Design review of a minibinder against a Bacillota glyoxalase family protein

The starting design is an 85-residue minibinder that lays its first strand and first helix against a largely β-sheet surface of its target, a glyoxalase/bleomycin resistance protein/dioxygenase from Bacillota.

Target sequence: MKKSFYPVLMCNKIQEEANFFTDLFDFQEIFTSDWYISLKDNDGFEIAMIDSSHNTIPEQFRKQCEGIILNIEVDDVDTVYSRFMNKNHSLILLDIRNEDYGQRHFMIETPNKNLVDIIQLIQPSYENNKGNQELGENND

Starting design: MSSKNSQKATMLISDDREYDQAKVRLSMQVDDPEEKKDALKALEKLAVDGEEEVRIEADNYVIEGSREEVGESVKVVIEIEYKDN

This is the structural model for those sequences.
């Protein structure tokens, strides 16, 4: 049985990256040093940052991480959005919107240029359309 | 730089798994086997034994640490200061 599962982001600026998560969400720093910062939230989810040059990383991988979307599903995406907009507007890559497939979300870039998708599940619009269609139809 | 002669770790520990992770990361921070042993001893005294402060002095370094209750967690700070020759 797994004990945990969490990403460790290879970053050039680990404190700035950690601050992104602790400022916007309820993550807390549970280990803090010059080379490594690990975060845990009240629900037990974890993410960590490691200095991309640290010698415990195999040499060929010592670089800022890329090619990941960090998905964070929340109860109320509008509350998170408002908190973000009060602090910084310049990092929004996809402005808040509803998707037909049942997500209300926005996408942002972290200080170390990692992509984060912040998502609230909503009822898909095709189910609403199906329900409206049935209301307009004659009974069998 | 030429003036950096210390290492520091700050840990917020609320359960056994976080304690075990702190042990791993603290041990990765120092290379010398005797330093690792002393750093982990300091962590145990602060986090497990409940000592409020720790000082371990060796020939080449001094380890100082402190504990503070933070809500349901304990905050442990450990600093290793190296002696110049």
């Amino acid at each position: 049985m797994k004990k945990s599962f969490y990403p460790v982001l290879m970053c050039n600026k680990i404190q700035e990256e950690a601050n992104f998560f602790t400022d916007l969400f309820d993550f807390q720093e549970i280990f803090t040093s010059d080379w490594y910062i690990s975060l845990k939230d009240n629900d037990g989810f974890e993410i960590a940052m490691i200095d991309s040059s640290h010698n415990t990383i195999p040499e060929q991988f010592r670089k800022q991480c890329e090619g990941i979307i960090l998905n964070i599903e929340v109860d109320d995406v509008d509350t998170v959005y408002s908190r973000f907009m009060n602090k910084n507007h310049s990092l929004i890559l996809l402005d808040i919107r509803n998707e037909d497939y049942g997500q209300r979300h926005f996408m942002i870039e972290t200080p170390n240029k990692n992509l984060v998708d912040i998502i609230q599940l909503i009822q898909p619009s095709y189910e609403n359309n199906k329900g409206n269609q049935e209301l307009g139809e004659n009974n069998d | 730089m030429s003036s950096k002669n210390s290492q520091k770790a700050t840990m917020l520990i609320s359960d056994d798994r976080e304690y075990d992770q702190a042990k791993v990361r603290l041990s990765m921070q120092v290379d010398d086997p005797e330093e690792k042993k002393d750093a982990l001893k300091a962590l145990e005294k602060l986090a497990v034994d409940g000592e409020e402060e720790v000082r371990i002095e060796a020939d080449n370094y001094v380890i100082e640490g402190s504990r503070e209750e933070v809500g349901e967690s304990v905050k442990v700070v450990i600093e290793i200061e190296y002696k110049d020759n």

The binder strand pairs with a target strand through backbone hydrogen bonds, from Thr10 to target Thr32 and from Leu12 to target Ile30, while binder Ala9 and Met11 rest against target Phe31. On the binder helix, Arg17 and Glu18 form salt bridges with target Glu46 and Lys40, respectively. Further along, Arg25 lies against target Phe31 and Tyr36, and Met28 and Gln29 meet target Trp35. All structures and effects on binding described here are computed, not measured. Each trial is compared with the reference, the best design up to that point.

Trial 1 makes Arg17Lys + Glu18Trp, and predicted binding is weaker. Lys17 keeps the salt bridge to target Glu46 but loses arginine's hydrogen bond to target Ser4. Trp18 lies against target Ile30, Lys40 and Glu46, giving up the salt bridge to Lys40, and binder Met28 loses contact with target Thr56. The new packing apparently does not repay these losses, though neither replacement can be singled out.

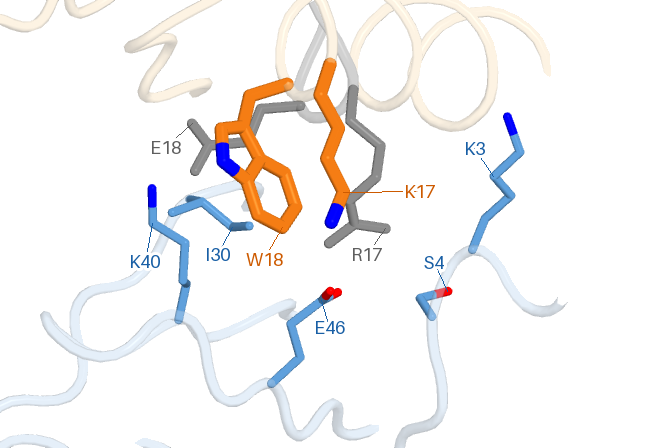
Arg17Lys + Glu18Trp near target Ser4, Ile30, Lys40 and Glu46, with old side chains in gray, new ones in orange and target residues in blue. Each close-up shows one of several predicted models, with close polar atoms joined by dashes; the text follows the consensus of the predictions, so the two can differ.

In trial 2, Lys4Glu + Met11Phe, predicted affinity falls sharply. In the reference, Lys4 sits in a loop with no lasting target contact, and Met11 touches target Phe31. The variant cannot be placed reliably on the target, so there are no new contacts to show which replacement is responsible.

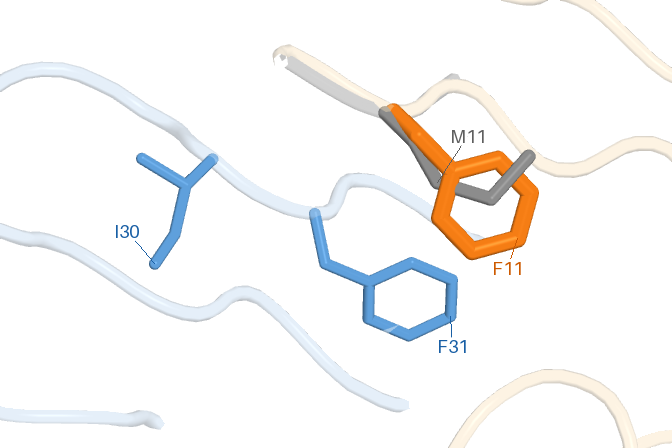
Met11Phe beside target Ile30 and Phe31.

Trial 3, Lys4Arg + Ala9Val, leaves predicted binding essentially unchanged. Arg4 preserves the positive charge and still makes no lasting contact, while Val9 rests on target Phe31 as alanine does. Binder Arg25 trades its hydrogen bond to target Tyr36 for one to Ser38. A slightly larger nonpolar side chain seems tolerated at position 9, but the pair is not kept.

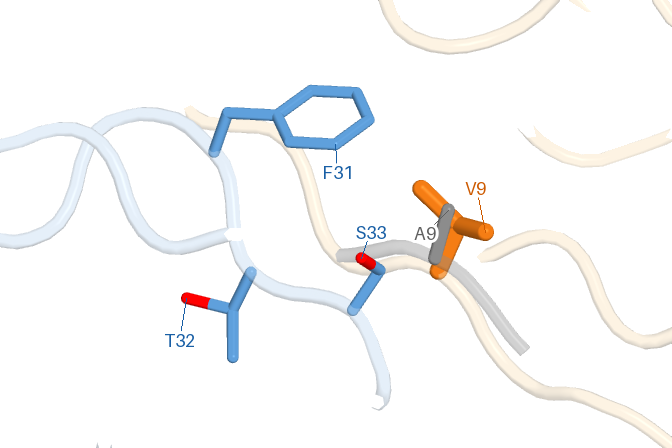
Ala9Val with target Phe31, Thr32 and Ser33.

Gln21Met, in trial 4, is predicted to destabilize the complex greatly. Gln21, on the helix, only grazes target Tyr6, Ile30 and Glu46, and the methionine variant has no dependable bound model. Methionine is similar in size but lacks the amide, which suggests that hydrogen bonding ability matters beside the tyrosine hydroxyl and glutamate carboxylate.

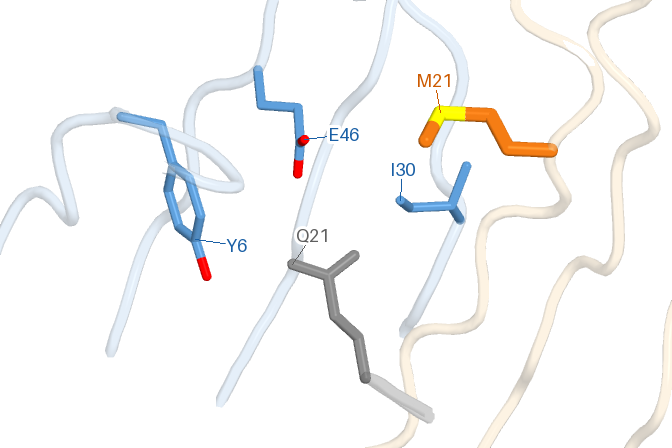
Gln21Met overlaid on the reference pose, near target Tyr6, Ile30 and Glu46.

Trial 5 combines Lys4Glu + Met11His and scores far below the reference. Histidine puts a polar ring where methionine meets target Phe31, but the binder's placement is too uncertain to say what the ring does. Since trial 2 also contains Lys4Glu, neither result isolates position 11.

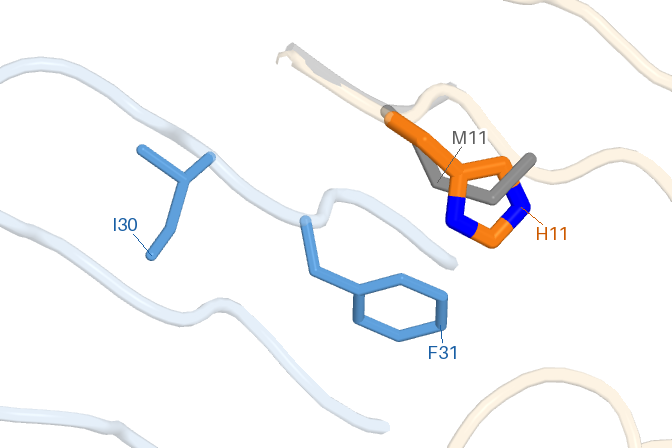
Met11His next to target Ile30 and Phe31.

With Met11Asn alone, in trial 6, predicted binding is reduced. Asn11 still lies against target Phe31, so the contact survives with different chemistry. A plausible cost is that the polar amide is partly shielded from water by the aromatic ring without gaining a hydrogen bond to the target.

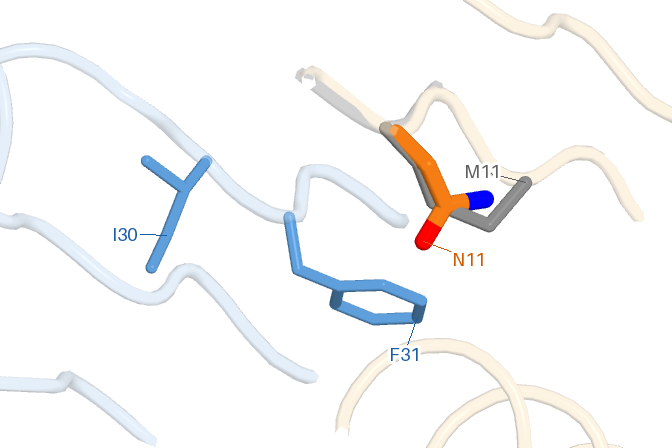
Met11Asn with target Ile30 and Phe31.

Trial 7 tests Lys4Glu by itself, and predicted binding is much weaker. Lys4 has no steady partner to lose, yet the variant finds no reliable bound position, so contacts do not explain the result. Because arginine is tolerated in trial 3, the charge reversal is a possible cause, perhaps through repulsion from target Asp34. This replacement alone could account for the outcomes of trials 2 and 5.

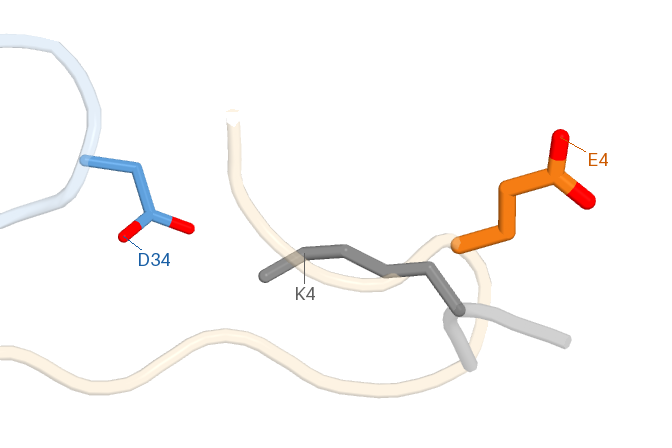
Lys4Glu superimposed on the reference pose, with target Asp34.

Trial 8 introduces Lys8His + Met28Tyr, and predicted affinity falls steeply. In the reference, Lys8 on the strand brushes target Thr32 and Ser33, while Met28 fits against target Trp35 and Thr56. The variant's binding mode is unresolved. A rigid ring may fit less well than flexible methionine, or the lost positive charge may matter.

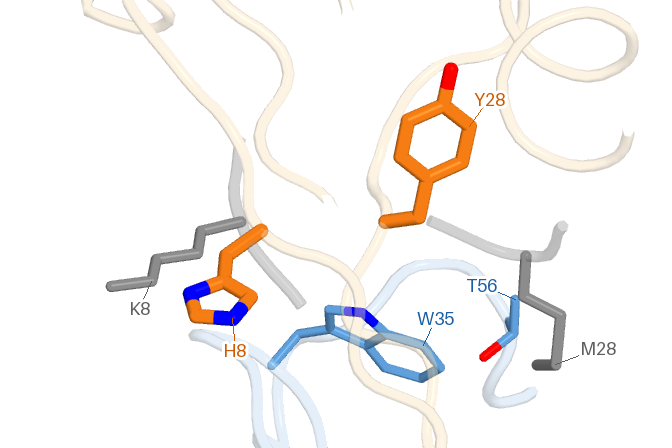
Lys8His + Met28Tyr overlaid on the reference pose, with target Trp35 and Thr56.

For Ala22Tyr, trial 9, predicted binding is greatly reduced. Ala22 sits on the helix just within reach of target Phe31, and no trustworthy complex emerges with tyrosine. The space there may suit a methyl group and be too tight for a ring.

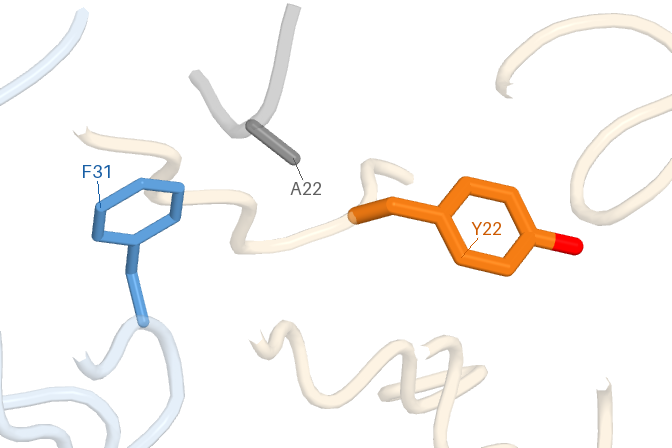
Ala22Tyr placed on the reference pose, beside target Phe31.

Trial 10, Ala9Asn + Thr10Gln, scores below the reference. Asn9 still touches target Phe31, Gln10 keeps the backbone hydrogen bond to target Thr32, and binder Arg25 gains contact with target Trp35. These contacts offer no clear explanation. An amide against Phe31 may be unfavorable, as may losing threonine's preference for strands.

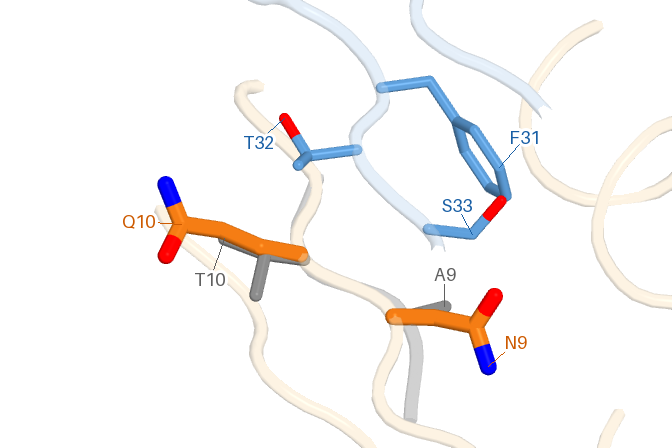
Ala9Asn + Thr10Gln alongside target Phe31, Thr32 and Ser33.

In trial 11, Met11Leu is predicted to destabilize the complex severely. Methionine's contact with target Phe31 gives way to a model with no well-defined placement. Both residues are hydrophobic, so shape is the likelier issue: branched leucine may not fit where an unbranched chain can.

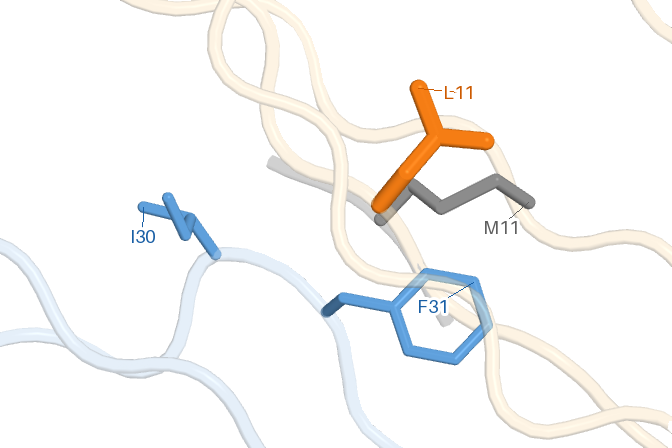
Met11Leu overlaid on the reference pose, near target Ile30 and Phe31.

Trial 12 makes Lys8Tyr + Leu26Val, and predicted binding is far weaker. The original contacts are marginal, Lys8 with target Thr32 and Ser33 and helix residue Leu26 with target Phe31, and the variant cannot be positioned with confidence. Lys8 is lost here as in trial 8, but valine is also a poorer helix former than leucine, so the cause stays open. The starting design remains the reference.

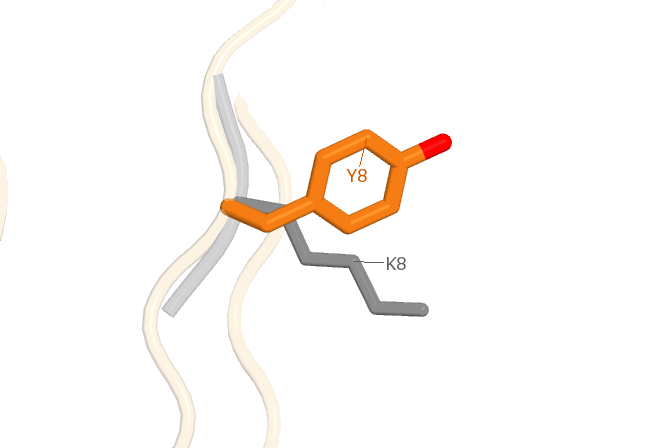
Lys8Tyr superimposed on the reference pose, with no target residue near enough to draw.

Trial 13 makes Glu18Asp, and predicted binding is stronger. Asp18 keeps the salt bridge to target Lys40 with a side chain one methylene shorter. Binder Arg17 no longer sits close to the like charge of Lys40, and Arg25 gains contact with target Trp35. The shorter acid may hold the charge pair in an arrangement with less repulsion. This variant becomes the reference.

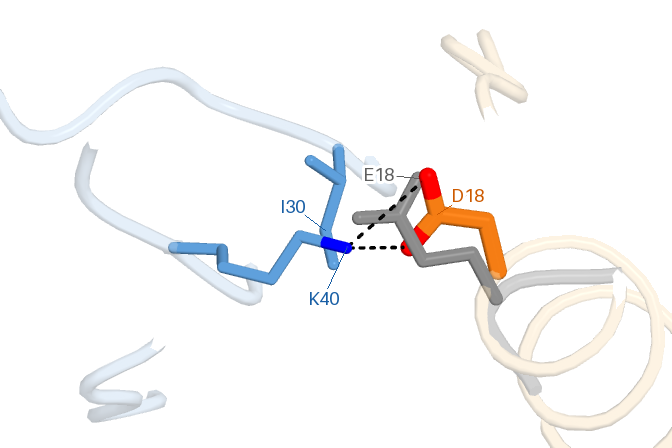
Glu18Asp with target Ile30 and Lys40.

With Arg25Leu + Asn60Lys, in trial 14, predicted affinity rises. Leu25 gives up arginine's hydrogen bonds to target Tyr6 and Tyr36 but stays against target Phe31, Trp35 and Tyr36. Loop position 60 has no persistent target contact before or after. Leucine plausibly covers the aromatic patch without the cost of partly burying a charge, although its effect is not separated from that of Lys60. Both replacements join Asp18 in the reference.

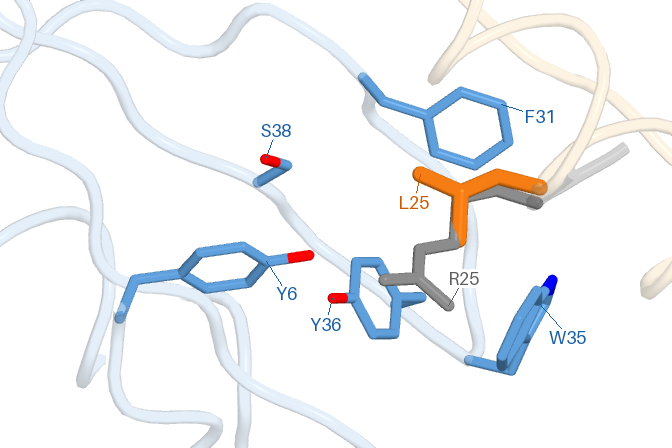
Arg25Leu among target Tyr6, Phe31, Trp35, Tyr36 and Ser38.

Trial 15, Asp20Glu + Leu25Gly, scores far below this reference. Helix position 20 has no steady target partner with either acid. Gly25 only skims target Phe31 and Trp35 and no longer reaches Tyr36, and a hydrogen bond that binder Gln21 makes to target Tyr6 in the reference disappears. Uncovering the aromatic patch and loosening the helix with glycine are the likely causes, though Asp20Glu may contribute.

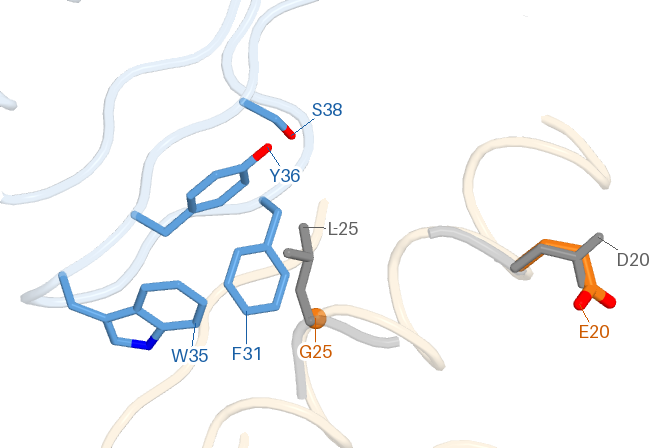
Asp20Glu + Leu25Gly with target Phe31, Trp35, Tyr36 and Ser38.

In trial 16, Met11Ala leaves predicted binding about the same. Methionine's packing against target Phe31 shrinks to light contact with Ile30 and Phe31, and binder Gln21 shifts a hydrogen bond from target Glu46 to Ser38. Methionine's bulk thus seems dispensable, at least in this reference, suggesting that asparagine and leucine suffer from the polarity or shape they introduce. Ala11 is not carried forward.

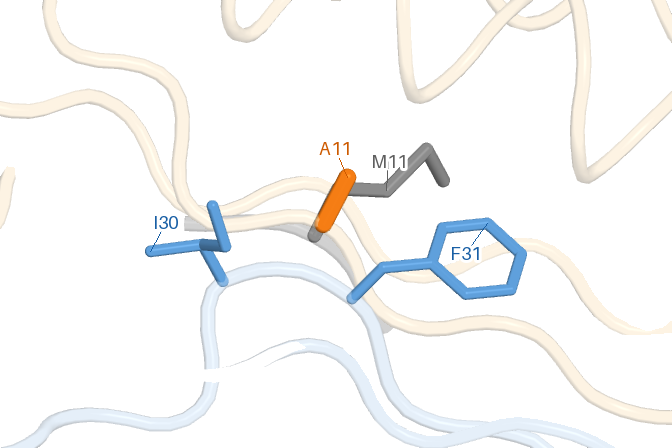
Met11Ala beside target Ile30 and Phe31.

The best design overall is that of trial 14, carrying Glu18Asp + Arg25Leu + Asn60Lys. Its predicted binding is much stronger than the starting design's, and its interface is modelled with confidence.

Final design: MSSKNSQKATMLISDDRDYDQAKVLLSMQVDDPEEKKDALKALEKLAVDGEEEVRIEADKYVIEGSREEVGESVKVVIEIEYKDN

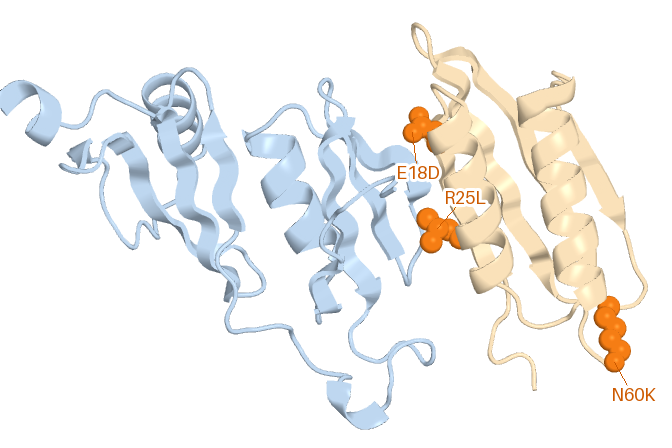
The final complex, with the target in pale blue, the binder in pale orange and side chains that differ from the start as orange spheres.

The predictions favor a binder whose backbone at positions 10 and 12 pairs with target Thr32 and Ile30, with modest nonpolar side chains facing target Phe31: alanine or valine at 9, methionine or alanine at 11. On the helix they favor a small residue at 22 and leucine at 25, seen only together with Lys60, against target Phe31, Trp35 and Tyr36. Binder Met28 and Gln29 add to the cover of Trp35. The polar side of the final interface uses binder Asp15 and Asp18 against target Lys40, Arg17 against target Ser4 and Glu46, and the Gln21 amide against target Tyr6 and Glu46, with aspartate preferred over glutamate at 18.

The predictions argue against glutamate at binder position 4, asparagine or leucine at 11, methionine at 21 and tyrosine at 22. Glycine at 25, tryptophan at 18, tyrosine at 28 and loss of Lys8 are also suspect, though tested only in pairs. Positions with little or no target contact deserve care, since single replacements at 4, 21 and 22 each bring a large fall in predicted affinity.